Engineer: One aspartate stands out at this site, pairing its backbone with the antibody's CDR-H3 loop. It belongs to our target, a Novosphingobium spike base protein of the RCAP_Rcc01079 family.

Target: MSDPFETQSDAAFAPSRAPYAIVPNDTEQLALVPKGIYVGTGGDIVLRGIDGTTDVIYRNLPDASFVAVRALYVRATGTTAADLVGEA

Starting antibody Fv: VH: EVQLVESGAEVKKPGASVKVSCKASGYDFTRFYMHWVRQAPGQRLEWMGWIQPKRGETKYSQKFQDRVTITRDTSASTAYMELSSLRSEDTAIYYCARLVAGFEVSEDDAEDFNIDYWGQGTLVTVSS VL: QSALTQPASVSGSPGQSITISCTGTSSDVEDLDYVSWFQQHPGKAPKLMLYDASKRPSGVSSRFSGSKSGNTASLTISGLQAEDEADYYCSSDTKDQLYVFGGGTKLTVL

In silico complex, binder last:
């Protein structure tokens, strides 16, 4: 199987190579810092960015949307959005 | 106004089960964990478990994990705690509580993450 | 046995300051950044006095302050008043996503 981009560097703006399901959690960091978050079912997301000292709330996200954020945490408390995918 | 209203006092015999309800109002029930905490007369607070109402995920204290079941009905905004195989030492007041989460939110929000709410407590008496 | 250890009792006179400690006794409660403190008067539900180790909810007197150092959190009550006589509990999340309360401290105002 050939990958024509095999030798290129991975970057924060490059397509995701290892997407993973995000299960919101108040106390555990995400296993990988994603390039962004795909939101399958809309709602609110409470998260902490990699350089954040506090959490922020993304409100009223639509179904099938994307949040361009490199997050350390996606919290369960306050998060009503679902089917979240970390684009890593 | 946020309120947590628990079901009324119960008297049970050893070996029976009890199910206490906690009806939440004044906020989106699915956004916050609901905890169950008991306190026997003259004793310390004991955490029993929590439920995340959106997904129904639960965690239980090791002490109670074999006898406690926490559930919810999201359409009724109600959490339930059932304790089975009751003993006399289970005589206690049982609280539901929405506790402050272990993180700080930087924005001014319609919902207050920095405040707790407790039910009025349900006395469960276990006697022969 | 609680993973958070508090002294069984403390006492002070009106106008004095007192401090109640809360020490993590297992690896599950090493990070006390999110310790909460509760006041409980007899026959009442607990009331949150501090969260995130040092922050006061709206409506809680500035006489209540908190700090942490290493694996110990502290609640300090300055200008002690008779109505401060109560039981005080610390609490924390654990690494396994559980929750624990300390054993409680009875404060007596003499």
């Amino acid at each position: 199987m050939s990958d024509p981009f095999e030798t290129q560097s991975d970057a924060a703006f490059a397509p995701s190579r290892a997407p993973y399901a995000i299960v919101p959690n108040d106390t555990e960091q995400l296993a990988l810092v994603p390039k962004g978050i795909y939101v399958g079912t809309g709602g609110d997301i409470v998260l902490r960015g990699i350089d954040g000292t506090t959490d922020v709330i993304y409100r009223n996200l639509p179904d099938a949307s994307f949040v361009a954020v490199r997050a350390l945490y996606v919290r369960a408390t306050g998060t009503t959005a679902a089917d979240l995918v970390g684009e890593a | 106004e946020v309120q947590l209203v628990e079901s009324g006092a119960e008297v049970k015999k050893p070996g029976a089960s009890v199910k206490v309800s906690c009806k939440a109002s004044g906020y989106d029930f699915t956004r916050f964990y609901m905890h169950w905490v008991r306190q026997a007369p003259g004793q310390r607070l004991e955490w029993m478990g929590w439920i995340q109402p959106k997904r129904g995920e639960t965690k239980y204290s090791q002490k109670f994990q074999d006898r406690v079941t926490i559930t919810r009905d999201t359409s009724a905004s109600t959490a339930y705690m059932e304790l089975s195989s009751l003993r006399s030492e289970d005589t206690a007041i049982y609280y539901c509580a929405r506790l402050v989460a272990g993180f700080e939110v930087s924005e001014d929000d319609a919902e207050d993450f920095n405040i707790d709410y407790w039910g009025q407590g349900t006395l469960v008496t276990v006697s022969s | 046995q609680s993973a958070l250890t508090q002294p069984a009792s403390v006492s002070g006179s009106p106008g004095q300051s007192i401090t109640i400690s809360c020490t993590g006794t297992s690896s599950d409660v090493e990070d006390l950044d999110y310790v909460s403190w509760f006041q409980q008067h007899p026959g009442k539900a607990p009331k949150l006095m501090l969260y995130d180790a040092s922050k006061r909810p709206s409506g809680v007197s500035s006489r209540f302050s908190g700090s942490k150092s290493g694996n110990t959190a502290s609640l300090t009550i300055s200008g002690l008043q008779a109505e401060d006589e109560a039981d005080y509990y610390c609490s924390s999340d654990t690494k396994d996503q559980l929750y624990v309360f300390g054993g409680g401290t009875k404060l007596t105002v003499l």

Analyst: That is Asp55. Numbering is sequential along each chain; antibody residues carry VH or VL, and the rest are the target's. All structures and binding effects here are computed, not measured.

Engineer: Take arginine in place of VH Lys54, which packs against Thr80 and hydrogen-bonds to its backbone, with tyrosine in place of VL Gln97, which hydrogen-bonds to Asn25. Which way does binding move?

Analyst: Predicted binding deteriorates sharply. No reliable complex emerges, and either mutation could be responsible.

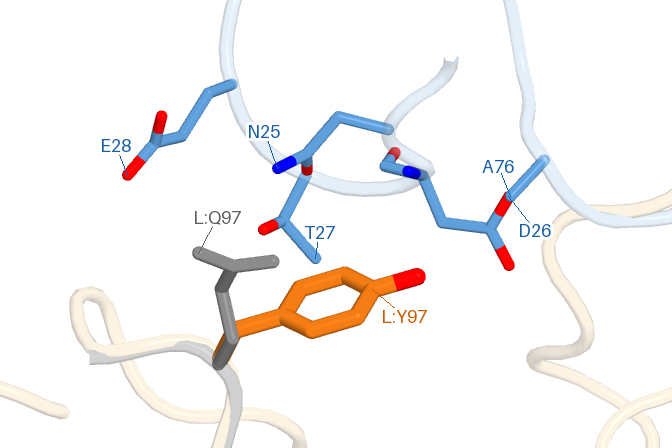
Tyrosine in place of VL Gln97 near Asn25 and Glu28, overlaid on the earlier pose, with the old side chain gray, the new orange and target residues blue. Here and below, any dashes link polar atoms that lie close in one sampled model; the text follows the consensus of the predictions, so the two can differ.

Engineer: Could valine in place of VH Arg55, with histidine in place of VH Phe113, boost binding? The arginine grazes Val23 and Pro24; the phenylalanine rests on Val46, Ile57, Thr77 and Gly78.

Analyst: No, it is predicted to reduce binding greatly, and the antibody's placement becomes uncertain. Polar histidine may suit that largely nonpolar patch poorly, though the pair hides each mutation's share.

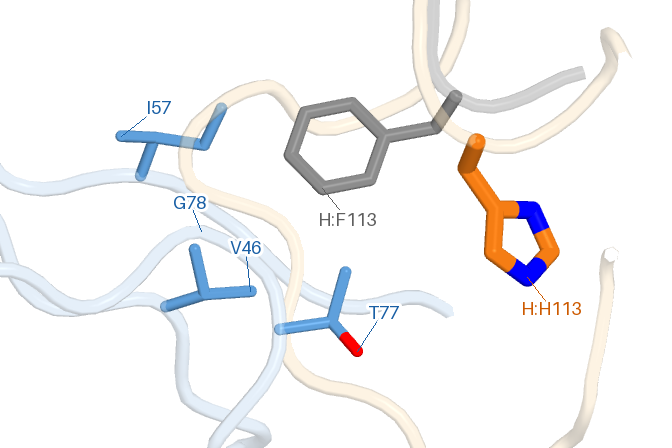
Histidine in place of VH Phe113, overlaid on the earlier pose by Val46, Ile57, Thr77 and Gly78.

Engineer: With only valine in place of VH Phe113, over that same patch, does the antibody hold on differently?

Analyst: Yes, it is predicted to lose much of its hold, with no trustworthy pose. Valine is nonpolar but probably too short to cover what the ring does.

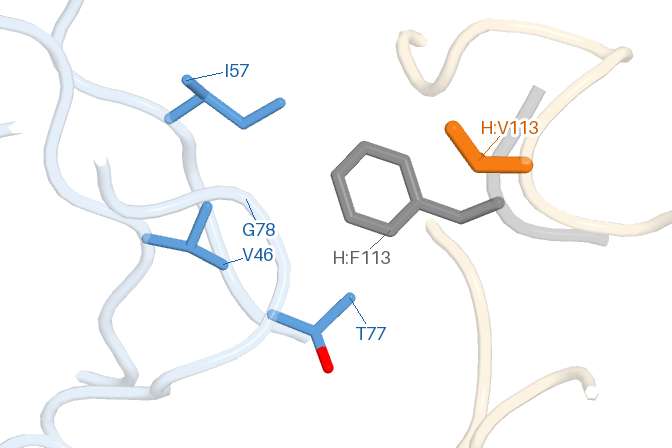
Valine in place of VH Phe113, overlaid on the earlier pose by Val46, Ile57, Thr77 and Gly78.

Engineer: Consider lysine in place of VH Arg31. The arginine forms a salt bridge with Asp44 near the positive Arg59, packs against Gly78 and Thr80, and hydrogen-bonds to Gly78's backbone through both side chain and backbone. Which binds more tightly?

Analyst: The lysine design, by prediction, and it becomes the best design so far. It keeps everything except the side-chain bond to Gly78, so the contacts don't explain the gain.

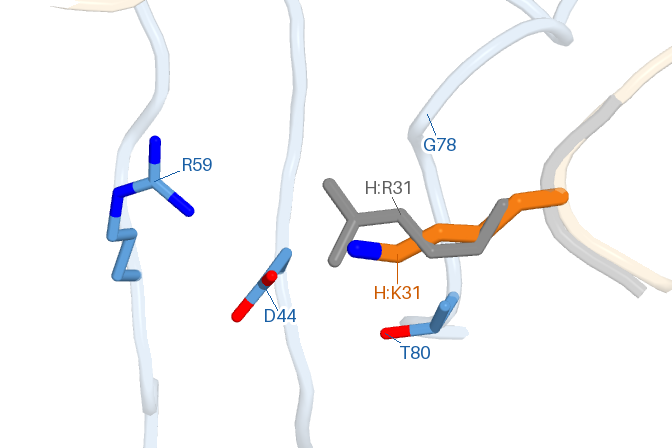
Lysine in place of VH Arg31, with Asp44, Arg59, Gly78 and Thr80.

Engineer: On that design, VL Gln97 hydrogen-bonds to Asn25 and Glu28. Is binding lower or higher with just tyrosine in place of VL Gln97?

Analyst: Far lower in the prediction, with no dependable pose. A bulky ring probably cannot reproduce glutamine's fit against this polar loop.

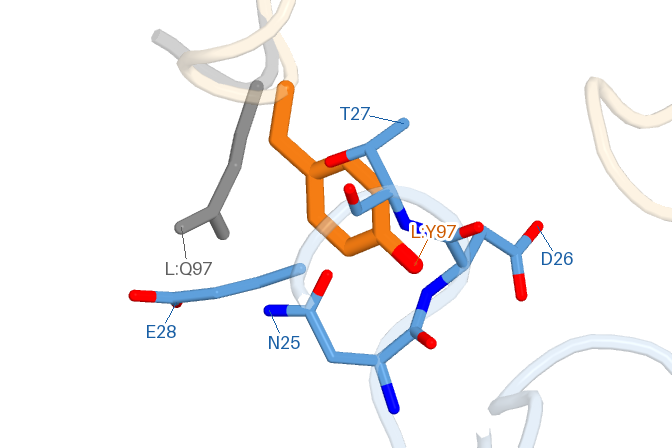
Tyrosine in place of VL Gln97, overlaid on the earlier pose by Asn25, Asp26, Thr27 and Glu28.

Engineer: Take phenylalanine in place of VL Tyr34, which skims Arg48, and asparagine in place of VL Asp93, which leans on Thr27. Which way does binding go?

Analyst: Predicted binding improves, and both mutations carry forward. Both new residues pack against Thr27. Shedding a hydroxyl and a negative charge may suit a loop where that threonine lies between Asp26 and Glu28, but neither mutation earns the credit alone.

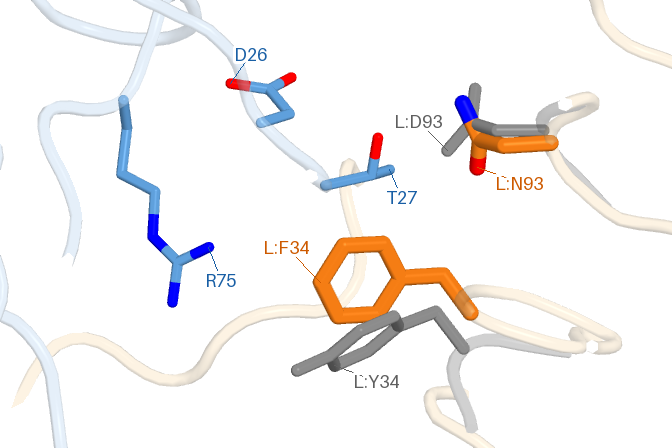
Phenylalanine in place of VL Tyr34 and asparagine in place of VL Asp93 near Asp26, Thr27 and Arg75, with the old antibody overlaid on the new pose.

Engineer: Could proline in place of VH Val105, with histidine in place of VH Glu111, strengthen binding? The valine touches Asp55 and Ile57; the glutamate forms a salt bridge with Arg59.

Analyst: No, it is expected to weaken binding greatly. Proline keeps valine's partners, but the salt bridge goes and VH Glu104 leaves Thr54. The lost charge pair or a distorted loop could be responsible.

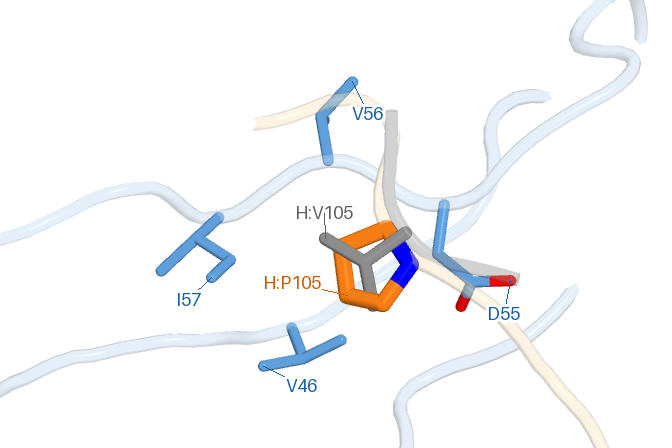
Proline in place of VH Val105, with Val46, Asp55, Val56 and Ile57.

Engineer: With tyrosine in place of VH Phe32 and histidine in place of VH Ala101, both sitting against Thr77, does the hold change?

Analyst: Yes, the modelled hold is much weaker. Tyrosine stays on Thr77, while histidine instead touches and hydrogen-bonds to Asp26, and VH Val105 loses Asp55. The added bulk may displace the loop, at a cost the new bond cannot repay.

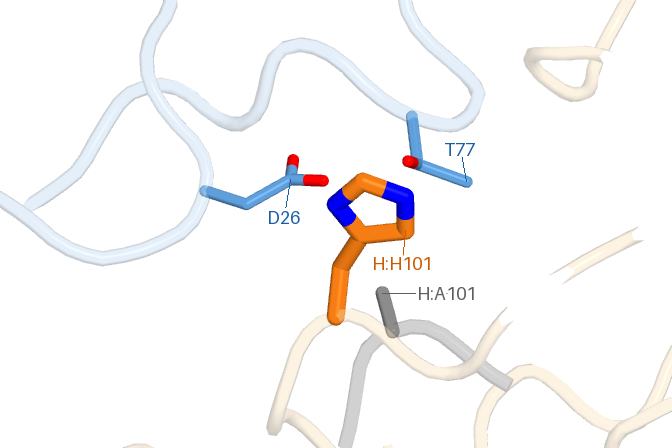
Histidine in place of VH Ala101, with Asp26 and Thr77.

Engineer: Compare valine in place of VH Phe103, plus asparagine in place of VL Gln97, with the best design so far. The ring contacts Asp26, Val46, Asp55, Arg75 and Thr77; the glutamine now only brushes Asn25. Which binds more tightly?

Analyst: The best design so far, by prediction. Valine misses Val46 and Asp55, and asparagine settles on Thr27. VH Glu104 gains a backbone bond to Asp55, but VH Lys31 loses its salt bridge, VH Val105 leaves Asp55 and VL Phe34 leaves Thr27. That suggests a broader shift in fit.

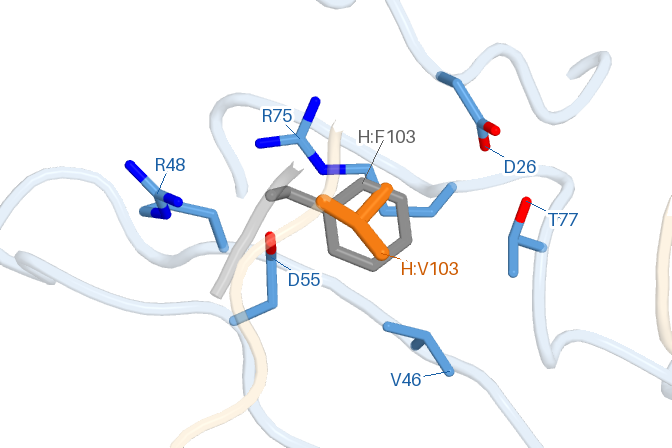
Valine in place of VH Phe103, with Asp26, Val46, Asp55, Arg75 and Thr77.

Engineer: Is binding lower or higher with only arginine in place of VH Lys54, which now just grazes Thr80?

Analyst: Neither; predicted binding is essentially the same, so lysine stays. Arginine packs against Thr80 and hydrogen-bonds to its backbone without evident benefit. That points to the VL tyrosine as the likely problem in their earlier pairing.

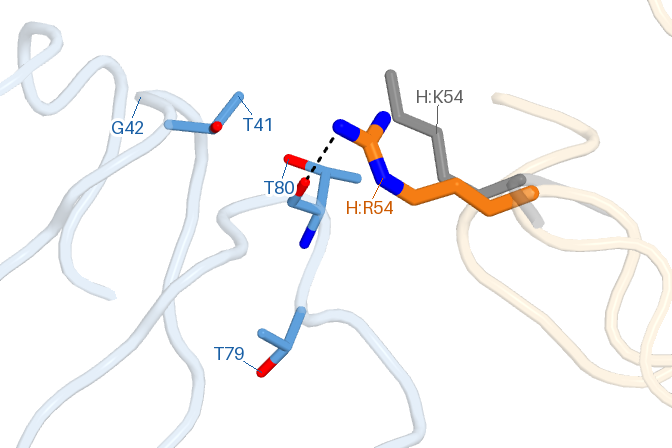
Arginine in place of VH Lys54, with Thr41, Gly42, Thr79 and Thr80.

Engineer: Take tyrosine in place of VH Phe32, on Thr77, with arginine in place of VH Ser106. The serine hydrogen-bonds to Thr54 and, through side chain and backbone, to Asp55's backbone. Which way does binding move?

Analyst: Downward in the prediction. Tyrosine keeps Thr77, but arginine retains only the backbone pairing with Asp55. Losing serine's short-range hydroxyl bonds plausibly hurts, though tyrosine may contribute.

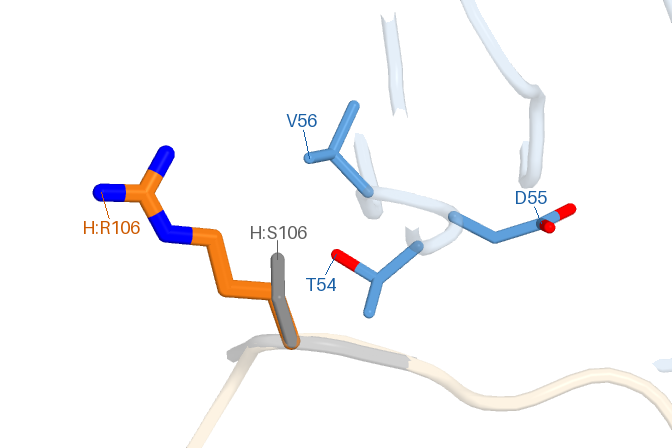
Arginine in place of VH Ser106, with Thr54, Asp55 and Val56.

Engineer: Could arginine in place of VH Phe113, the ring over Val46, Ile57, Thr77 and Gly78, boost binding?

Analyst: No, it is expected to reduce binding. Arginine abandons that patch and sits near the like charge of Arg59, while VH Lys31 loses its packing on Gly78 and VH Phe32 leaves Thr77. Together with histidine and valine, this suggests a need for a large nonpolar side chain.

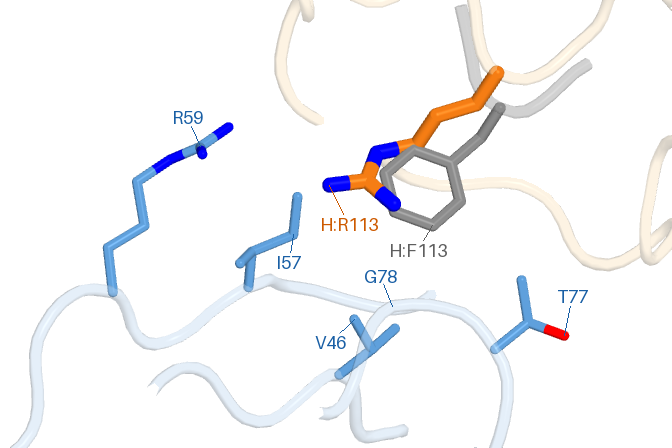
Arginine in place of VH Phe113, with Val46, Ile57, Arg59, Thr77 and Gly78.

Engineer: Does the hold change with leucine in place of VH Phe103, which reaches from Asp26 to Val46 and Asp55, and arginine in place of VH Ser106, bonded to Thr54 and Asp55?

Analyst: Yes, the predicted hold weakens greatly. Leucine keeps Asp26, Arg75 and Thr77 but misses Val46 and Asp55, and arginine again keeps only the backbone pairing. VH Val105 also leaves Asp55, and VL Asn93 leaves Thr27. Both mutations may loosen the grip around Asp55.

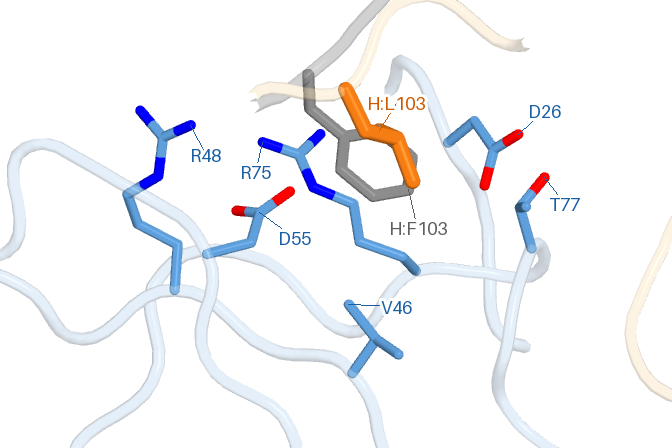
Leucine in place of VH Phe103, with Asp26, Val46, Asp55, Arg75 and Thr77.

Engineer: Set valine in place of VL Phe34, which rests on Thr27, against the best design so far. Which binds more tightly?

Analyst: The phenylalanine design, as modelled. Valine scarcely reaches Thr27, suggesting that nonpolar character needs enough size behind it here.

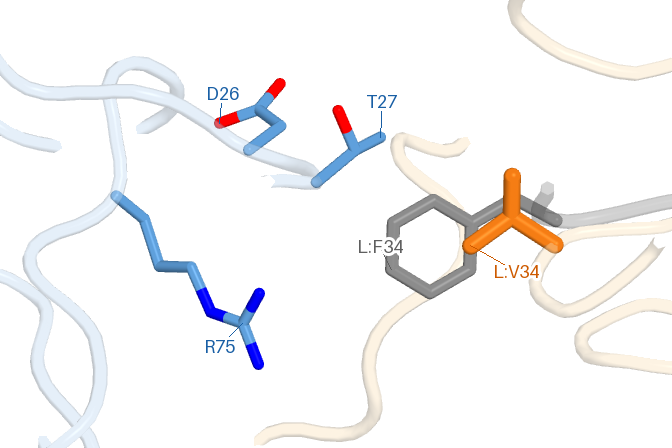
Valine in place of VL Phe34, with Asp26, Thr27 and Arg75.

Engineer: Is binding lower or higher with threonine in place of VH Val105, which contacts Asp55 and Ile57, and tyrosine in place of VH Glu107, which skims Ile57 and Arg59?

Analyst: Much lower, by prediction. Threonine only brushes Thr54 and Asp55, and tyrosine finds no lasting partner. VH Tyr33 gains Asp26, but VL Phe34 loses Thr27. A hydroxyl may suit Ile57 poorly, though removing a negative charge near Arg59 could also matter.

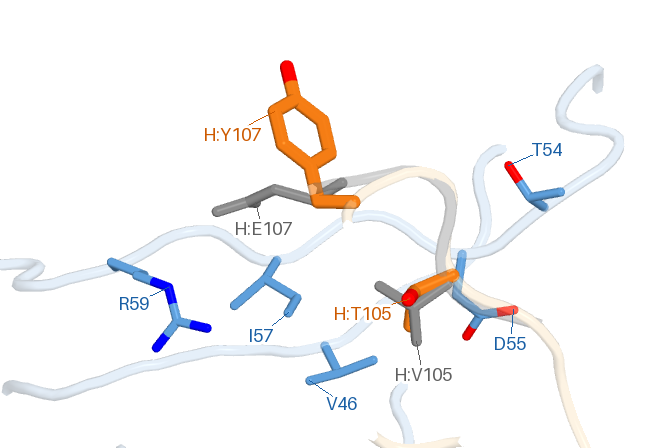
Threonine in place of VH Val105 and tyrosine in place of VH Glu107, with Asp55, Ile57 and Arg59.

Engineer: Which way does binding go with only asparagine in place of VH Phe103, the ring among Asp26, Val46, Asp55, Arg75 and Thr77?

Analyst: Predicted binding deteriorates sharply. Asparagine hydrogen-bonds to Asp55 and touches it and Arg75, but loses the rest. Despite its charged residues, this spot seems to prefer a broad ring, consistent with the valine and leucine designs.

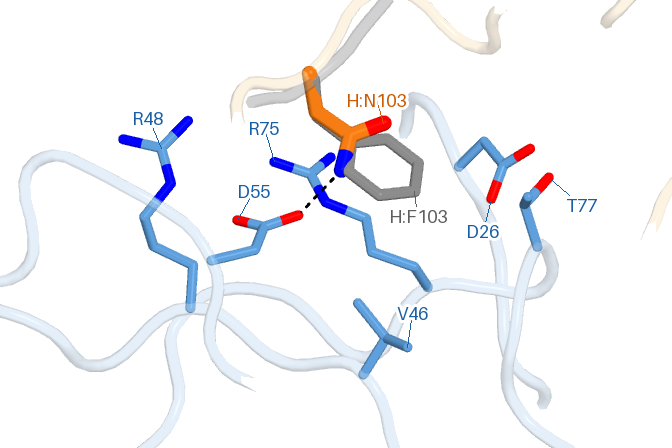
Asparagine in place of VH Phe103, with Asp26, Val46, Asp55, Arg75 and Thr77.

Engineer: Could serine in place of VH Lys31, with threonine in place of VL Phe34, boost binding? The lysine engages Asp44, Gly78 and Thr80; the ring meets Thr27.

Analyst: No, predicted binding falls steeply. Serine keeps its packing and backbone bond with Gly78 but loses Asp44 and Thr80. Neither threonine nor VL Asn93 holds Thr27. Shorter side chains probably weaken both flanks of the interface.

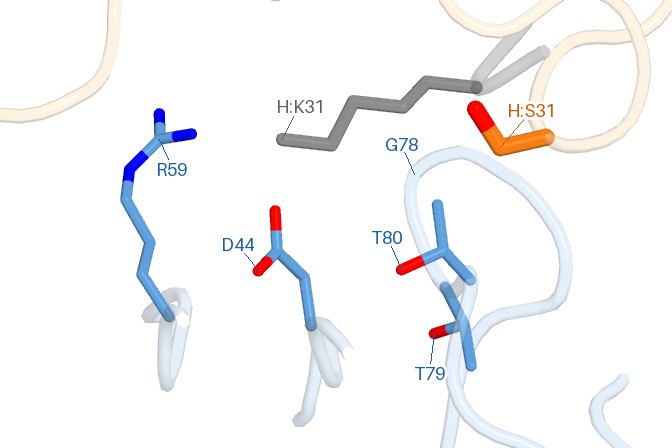
Serine in place of VH Lys31, with Asp44, Arg59, Gly78 and Thr80.

Engineer: Does the hold change with aspartate in place of VH Ile115, which has no steady target contact, and isoleucine in place of VL Asp33, which touches Thr27?

Analyst: Yes, it is predicted to hold on better, and both mutations stay. Isoleucine packs against Thr27 while VL Asn93 lets go of it. Removing an acid near this acidic loop may help, but the new aspartate, though still without steady contact, could act indirectly.

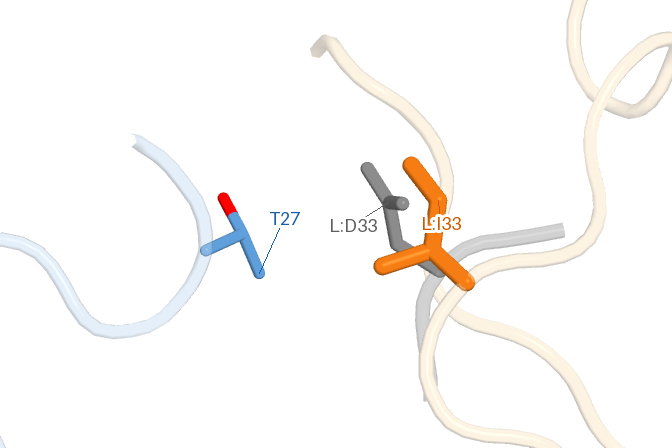
Isoleucine in place of VL Asp33, with Thr27.

Engineer: Which design is best overall?

Analyst: That one, with VH Lys31, VH Asp115, VL Ile33, VL Phe34 and VL Asn93. Its modelled interface is confident, and it is predicted to bind far better than the start.

Final design: VH: EVQLVESGAEVKKPGASVKVSCKASGYDFTKFYMHWVRQAPGQRLEWMGWIQPKRGETKYSQKFQDRVTITRDTSASTAYMELSSLRSEDTAIYYCARLVAGFEVSEDDAEDFNDDYWGQGTLVTVSS VL: QSALTQPASVSGSPGQSITISCTGTSSDVEDLIFVSWFQQHPGKAPKLMLYDASKRPSGVSSRFSGSKSGNTASLTISGLQAEDEADYYCSSNTKDQLYVFGGGTKLTVL

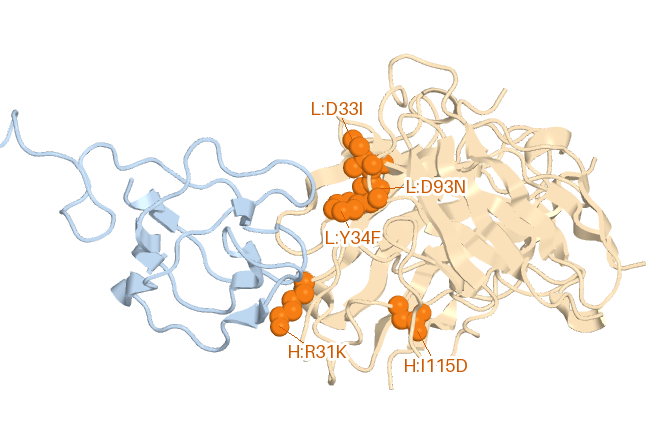
The whole final complex, target pale blue and antibody pale orange, with side chains that differ from the start as orange spheres.

Engineer: What does this target want from a binder?

Analyst: The predictions favor phenylalanine at both VH 103 and VH 113, flanking Val46 and Thr77. They also favor lysine at VH 31 for Asp44, and nonpolar packing on Thr27 from VL Ile33 and Phe34. With less certainty, since these change only in pairs, they favor small VH Ala101 by Thr77, VH Val105 on Ile57 and VH Ser106 bonded to Asp55's backbone. VH 54 accepts lysine or arginine. They disfavor shrinking the rings at VH 103, VH 113 or VL 34, putting tyrosine at VL 97, and trading broad packing for an isolated hydrogen bond.